# Designing a minibinder for an ABM domain protein

The target is an ABM domain-containing protein from Actinomycetes: MAVVRTTRFQVDPEVVDEFLRRRAVMIDTLRQAFPGLVQARLARVDERTWVDTWLWESAEHVQAALGGAATIPAVPAAFELVSDAEAEQAEVVDAR

The starting binder has 63 residues: MLTEKQTKAKVDEMLVDYVMSDETPEEILAKYTPEELRLMEEYVDKHPSPIRKDLKKMFGLLR

This is the structural model for those sequences.
């Protein structure tokens, strides 16, 4: 069953370009290391607030990635630039 | 006794859980021994960042 993980966080406007560069590396590396990440979409709410939505093929794929993501240096490097993060996971019940 | 490199690795693990998991702060903190938490907090104090400020708040829950 597919799941969506939504993370809401803050990024200092002065470091947005660097955050985007680090996020791109993180996502590329995660896709190569862990199967099941279908899509990662980053949206800007305002100058500082972002919502990042990751579509996974299943909750099992998410758990496998959580178990190993911290060992990939690109992952903590991207997260170092965010603050006030809050995550939510939901099952996909309809997609068009 | 953890080295600084090993301590950084645990801090990185904690921040990934903080950002990516749906675990509560209490659940995340329970993964580490008191000695590990002490070293991790010392590391965060010496190497601040926006996300590590959030982790510092989590360490405060132990008091």
């Amino acid at each position: 069953m597919a799941v969506v993980r939504t993370t809401r966080f803050q990024v200092d406007p002065e470091v947005v370009d660097e955050f985007l560069r680090r996020r791109a590396v993180m996502i590329d590396t995660l896709r190569q290391a862990f199967p099941g990440l279908v899509q990662a979409r980053l949206a800007r709410v305002d100058e500082r607030t972002w919502v990042d939505t990751w579509l996974w093929e299943s909750a099992e794929h998410v758990q496998a990635a959580l178990g190993g993501a911290a060992t990939i240096p690109a992952v903590p490097a991207a997260f170092e630039l965010v603050s006030d993060a809050e995550a939510e996971q939901a099952e996909v019940v309809d997609a068009r | 006794m953890l080295t600084e490199k090993q301590t950084k690795a645990k801090v990185d693990e904690m921040l990934v859980d903080y950002v990516m998991s749906d675990e509560t702060p209490e659940e995340i903190l329970a993964k580490y021994t008191p000695e590990e938490l002490r070293l991790m907090e010392e590391y965060v104090d010496k190497h601040p960042s926006p996300i590590r400020k959030d982790l510092k708040k989590m360490f405060g829950l132990l008091r």

Binder helix 1 lies against a largely nonpolar patch formed by target L66, A70, P76 and F79, and reaches target R5. Binder helix 4 meets the more polar target stretch from E80 to D84.

All structures and outcomes here are model predictions, not experimental results. Each variant is compared with the parent sequence, the best design so far. Residues belong to the binder unless marked as the target's.

## The two contact helices

Problem: M to Q at position 20 accompanies I to L at 51. M20 packs against target L66 and F79, its backbone hydrogen-bonding to target R5. I51 contacts target F79, E80 and V82. Is predicted binding increased, decreased or unchanged?

Solution: Greatly decreased, with no reliable docking. Polar glutamine may suit the nonpolar patch poorly, though either substitution could be responsible.

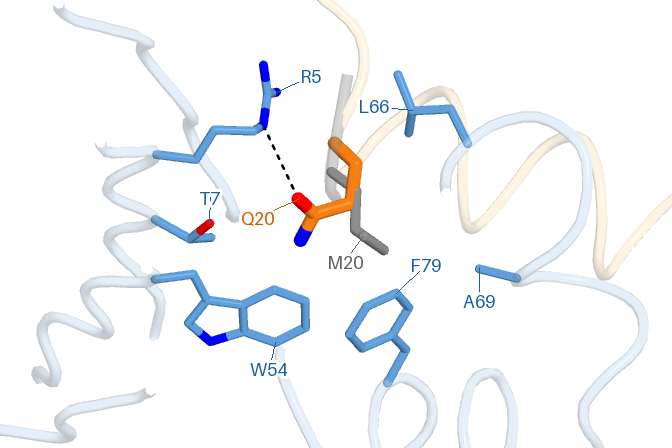
M to Q at 20 near target L66 and F79, with the old side chain gray, the new one orange and target residues blue. Only one of the repeated predictions is pictured each time, with dashes for its possible hydrogen bonds; the text counts only contacts that most of the models share.

Problem: L to I at position 15 joins V to I at 16. Both old residues touch target F79; L15 also meets target P76, and V16 target A70. Is this a predicted upgrade or downgrade?

Solution: Neither, so the parent stays. I15 loses target P76 while I16 adds target V75, plausibly an even trade.

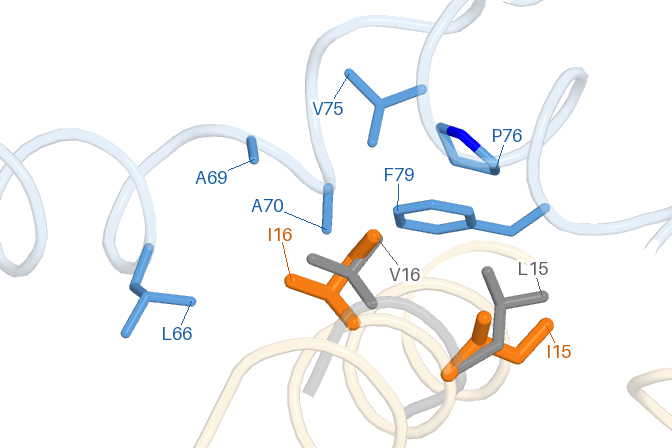
Isoleucines at 15 and 16 beside target A70, V75, P76 and F79.

Problem: Y to P at position 18 comes with R to K at 52. Y18 grazes target D84 and A85, and R52 forms a salt bridge with target E80. Is the effect on predicted affinity enhancing, neutral or detrimental?

Solution: Strongly detrimental, leaving no dependable pose. Proline lacks the backbone NH that a helix needs and may distort helix 1.

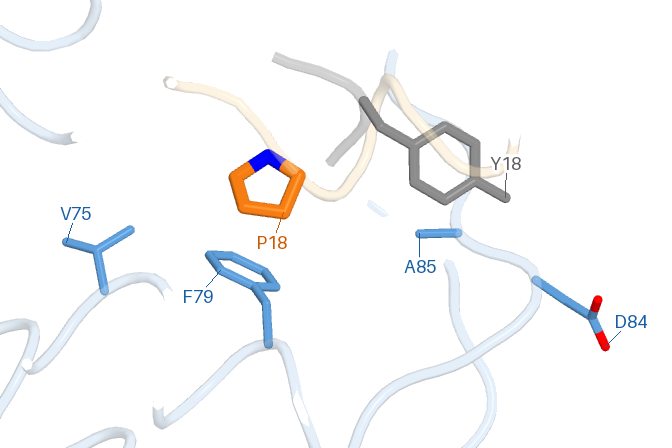
Y to P at 18 near target D84 and A85.

Problem: Y to F at position 18 removes a hydroxyl near target A85, while I to L at 51 moves a branch beside target V82. Does predicted binding go up, down or stay flat?

Solution: Down, and the placement is uncertain. Both substitutions are conservative, and no contacts are available to explain the loss.

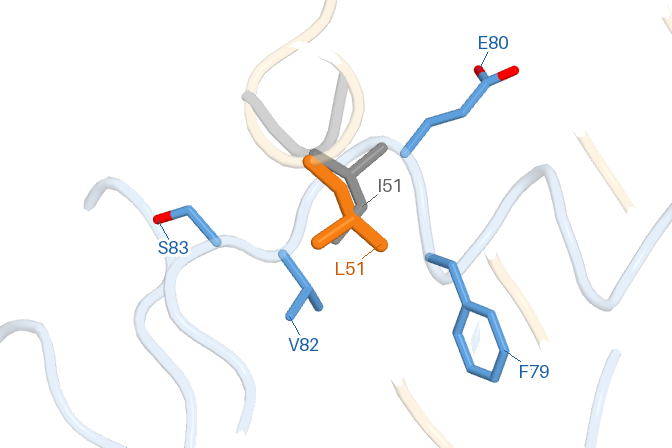
I to L at 51 beside target F79, E80 and V82.

Problem: D to Y at position 12 joins D to E at 54. D12 touches target P76 near the like-charged target E80. D54 rests on target S83 and hydrogen-bonds to the target D84 backbone. Is computed binding increased, decreased or unchanged?

Solution: Sharply decreased, with no credible docking. Glutamate may be too long for that hydrogen bond, or tyrosine too bulky at 12.

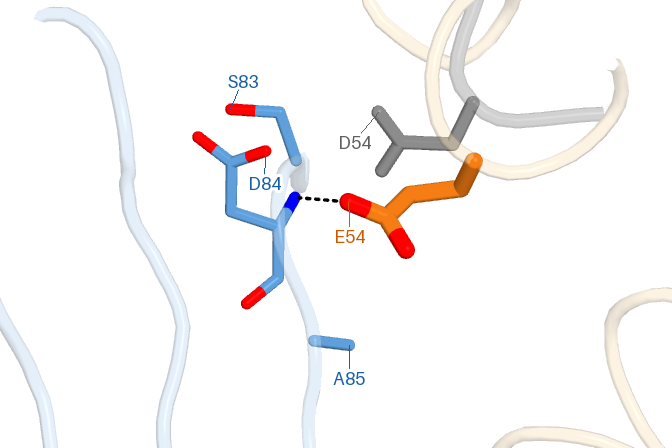
D to E at 54 beside target S83, D84 and A85.

## Around target A70 and F79

Problem: E to K at position 13 reverses a charge that only brushes target A70. Is this a predicted upgrade or downgrade?

Solution: A sideways move, and the parent stays. K13 packs against target A70 and hydrogen-bonds to the target L66 backbone, but such peripheral contacts apparently count for little.

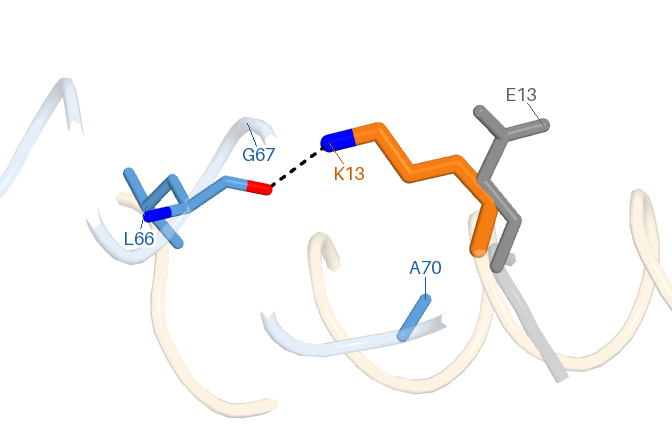
E to K at 13 near target L66 and A70.

Problem: E to A at position 13 shortens the same side chain beside target A70. Is the modelled effect on affinity enhancing, neutral or detrimental?

Solution: Neutral, so E13 remains. Alanine also just grazes target A70, suggesting that the glutamate contributes little.

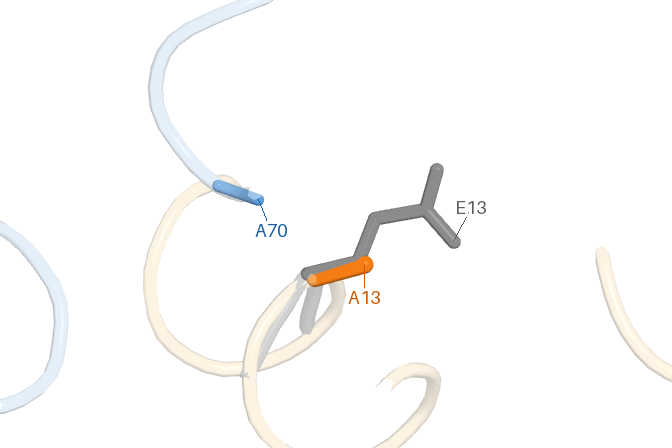
E to A at 13 beside target A70.

Problem: E to N at position 13, by target A70, accompanies I to K at 51, by target F79, E80 and V82. Up, down or flat for predicted binding?

Solution: Far down, with no convincing pose. Since position 13 tolerates other changes, the likelier cause is a long, charged lysine beside the backbone hydrogen bond between residue 51 and target V82.

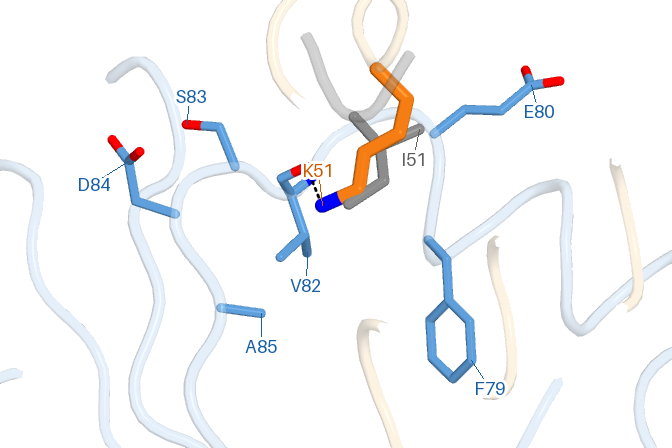
I to K at 51 near target F79, E80 and V82.

Problem: V to L at position 19 lengthens a side chain resting on target F79. Is predicted binding increased, decreased or unchanged?

Solution: Greatly increased, and this variant becomes the parent. L19 keeps target F79, and its backbone hydrogen-bonds to target R5. M20 gains target A69, P50 gains target L81, and K57 forms a salt bridge with target D84. Leucine probably fills the nonpolar space better, seating both helices.

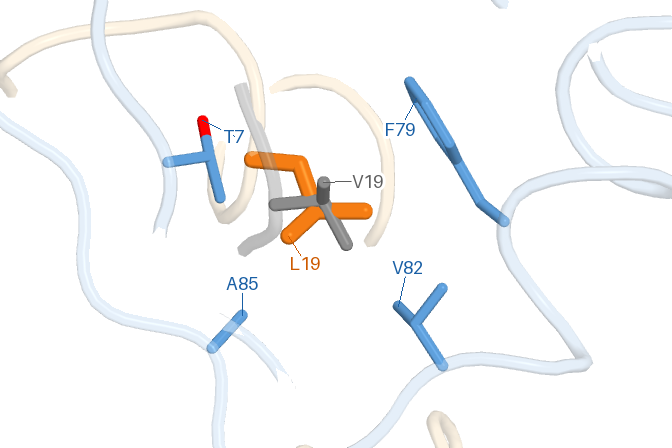
V to L at 19 among target T7, F79, V82 and A85.

## The rim near target R5 and D84

Problem: E to L at position 13 joins D to Y at 54. In this parent, E13 packs against target A70, and D54 hydrogen-bonds to the backbone of target D84 and A85. Is this a predicted upgrade or downgrade?

Solution: A large downgrade, without a trustworthy pose. A bulky ring probably cannot reproduce aspartate's short hydrogen bonds.

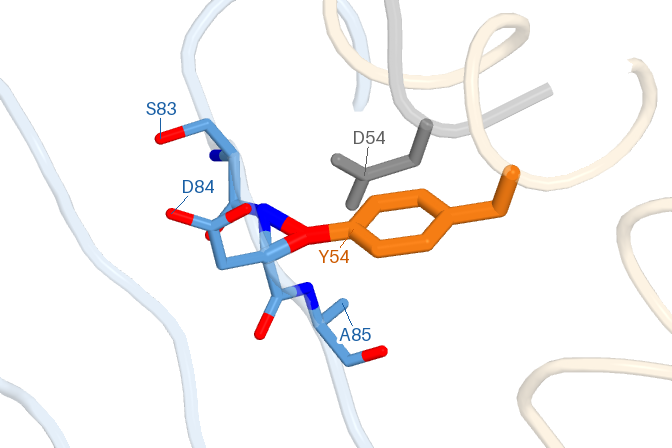
D to Y at 54 beside target S83, D84 and A85.

Problem: S to W at position 21 enlarges a loop residue that touches target L66 and hydrogen-bonds through its backbone to target R5. Is the effect on computed affinity enhancing, neutral or detrimental?

Solution: Detrimental. W21 instead contacts target A85, E86 and A87. Although S49 and R52 now pack against target E80, M20 loses target A69 and F79, and I51 stops packing against target V82. The ring seems to shift the binder off its nonpolar contacts.

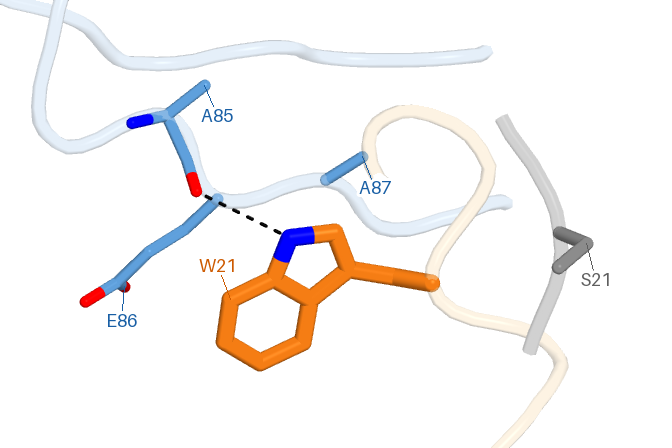
S to W at 21 near target A85, E86 and A87, with the old binder laid onto the new pose.

Problem: E to Q at position 13 and D to N at 54 neutralize the acids touching target A70 and target S83 to A85, respectively. Does modelled binding go up, down or stay flat?

Solution: Steeply down. Q13 adds a hydrogen bond to the target L66 backbone, and N54 keeps those to target D84 and A85. However, L15 and M20 lose target F79, and P50 trades target L81 for S83. That lost packing may outweigh any relief of repulsion from target D84.

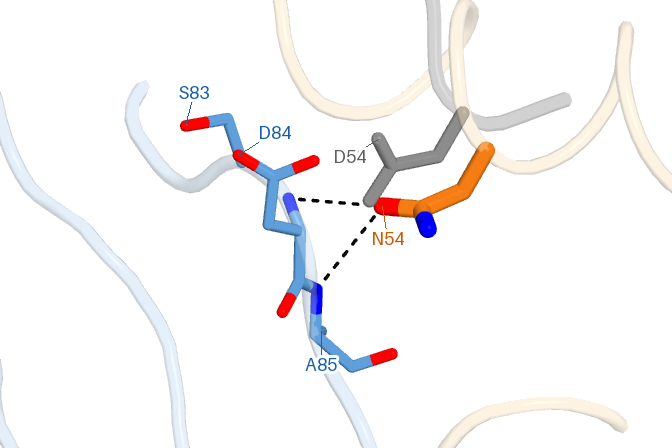
D to N at 54 beside target S83, D84 and A85.

## Helix 4 and target E80

Problem: S to N at position 49 joins I to G at 51. S49 skims target E80. I51 packs against target F79, E80 and V82 and shares a backbone hydrogen bond with the last. Is predicted binding increased, decreased or unchanged?

Solution: Increased, and both substitutions enter the parent. N49 packs against target E80, and G51 hydrogen-bonds to the backbone of target E80 and V82. L15 gains target E80, while V16 trades target A69 for V75. Removing bulk may let the backbones approach, though neither substitution is tested alone.

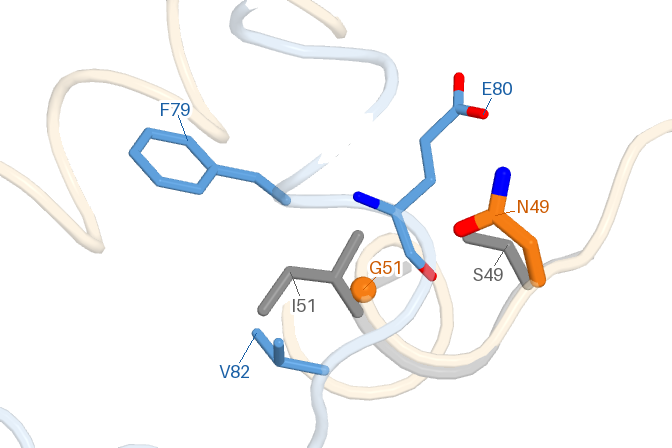
S to N at 49 and I to G at 51 near target F79, E80 and V82.

Problem: N to P at position 49 comes with G to K at 60. N49 rests on target E80, while G60 has no lasting target contact. Is this a predicted upgrade or downgrade?

Solution: A large downgrade. P49 still touches target E80, K60 finds no steady partner, D54 gains a hydrogen bond to target A85, and V16 loses target V75. These small shifts do not explain the drop.

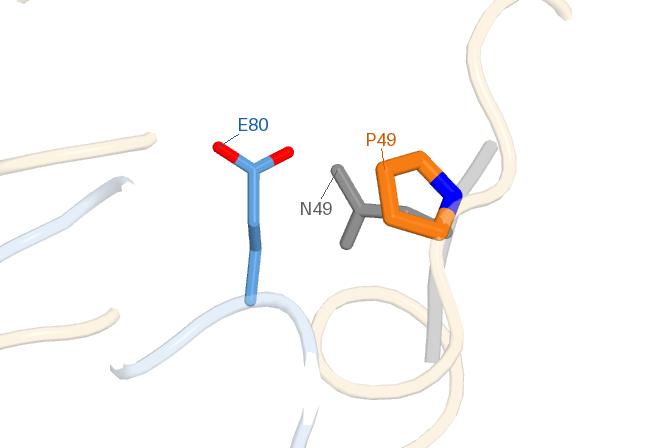
N to P at 49 beside target E80.

Problem: R to K at position 52 joins D to V at 54. R52 pairs with target E80, and D54 hydrogen-bonds to the target D84 backbone. Is the effect on predicted affinity enhancing, neutral or detrimental?

Solution: Severely detrimental, with no reliable placement. Valine's side chain cannot hydrogen-bond and fits helices poorly, making it a plausible cause.

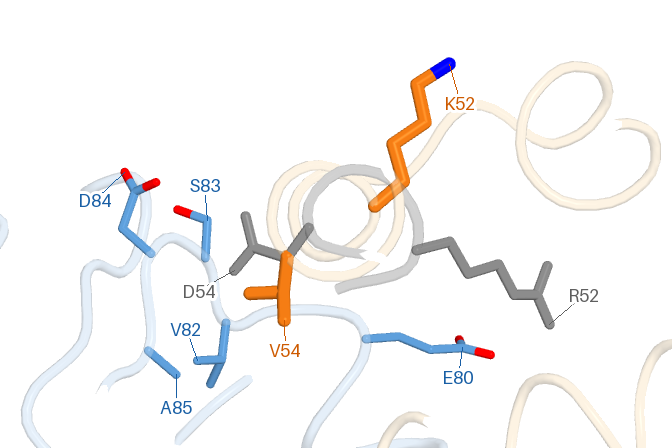
R to K at 52 and D to V at 54 along target E80 and V82 to A85.

Problem: G to A at position 51 accompanies R to K at 52. G51 hydrogen-bonds to the backbone of target E80 and V82, and R52 forms its salt bridge with target E80. Up, down or flat for computed binding?

Solution: Up, and both substitutions are kept. A51 retains both hydrogen bonds and packs against target E80, while D54 gains a hydrogen bond to target A85. K52 has no steady partner, and D22 loses a salt bridge with target R5. Alanine may stabilize the helix without crowding it, and D12 no longer sits near the like-charged target E80.

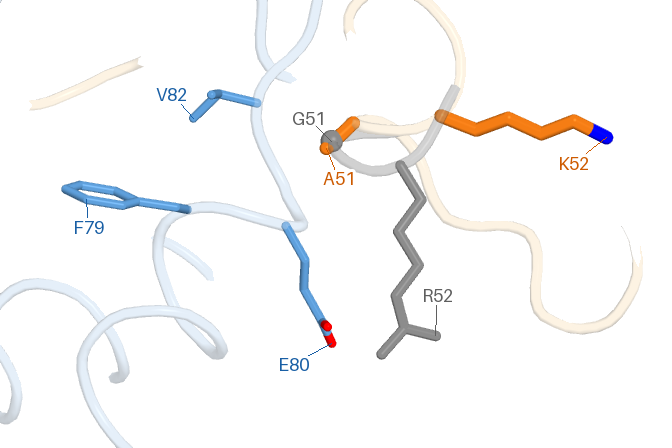
G to A at 51 and R to K at 52 near target F79, E80 and V82.

## What the target wants

The best design carries L19, N49, A51 and K52 and is predicted, with a confident interface, to bind far better than the start: MLTEKQTKAKVDEMLVDYLMSDETPEEILAKYTPEELRLMEEYVDKHPNPAKKDLKKMFGLLR

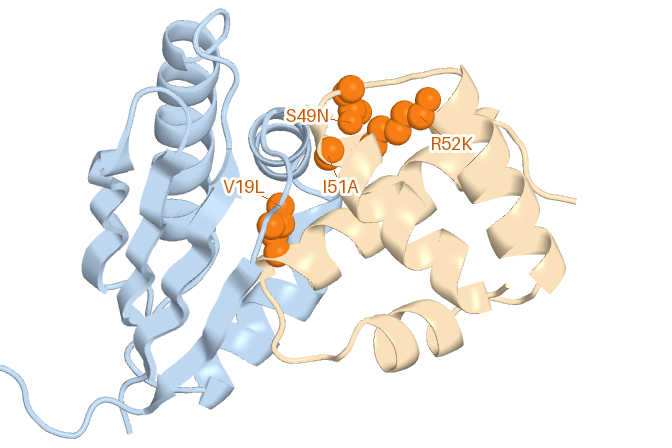
The final complex, with the target pale blue, the binder pale orange and side chains that differ from the start as orange spheres.

The predictions favor nonpolar side chains at 15, 16, 19 and 20 around target F79, with leucine at 19 giving the clearest gain. The backbone of residues 19 to 21 holds target R5, and serine fares better than tryptophan at 21.

On helix 4, they favor glycine or alanine at 51, alongside N49, for backbone pairing with target E80 and V82. They also favor D54 against the target D84 and A85 backbone: every variant replacing it fares far worse, although each carries a second substitution. K57 pairs with target D84, whereas the salt bridge at 52 appears dispensable and position 13 accepts lysine or alanine.

The predictions argue against proline at 18 or 49 and leucine or lysine at 51, all seen only in double substitutions, and against new rim contacts that cost packing on target F79.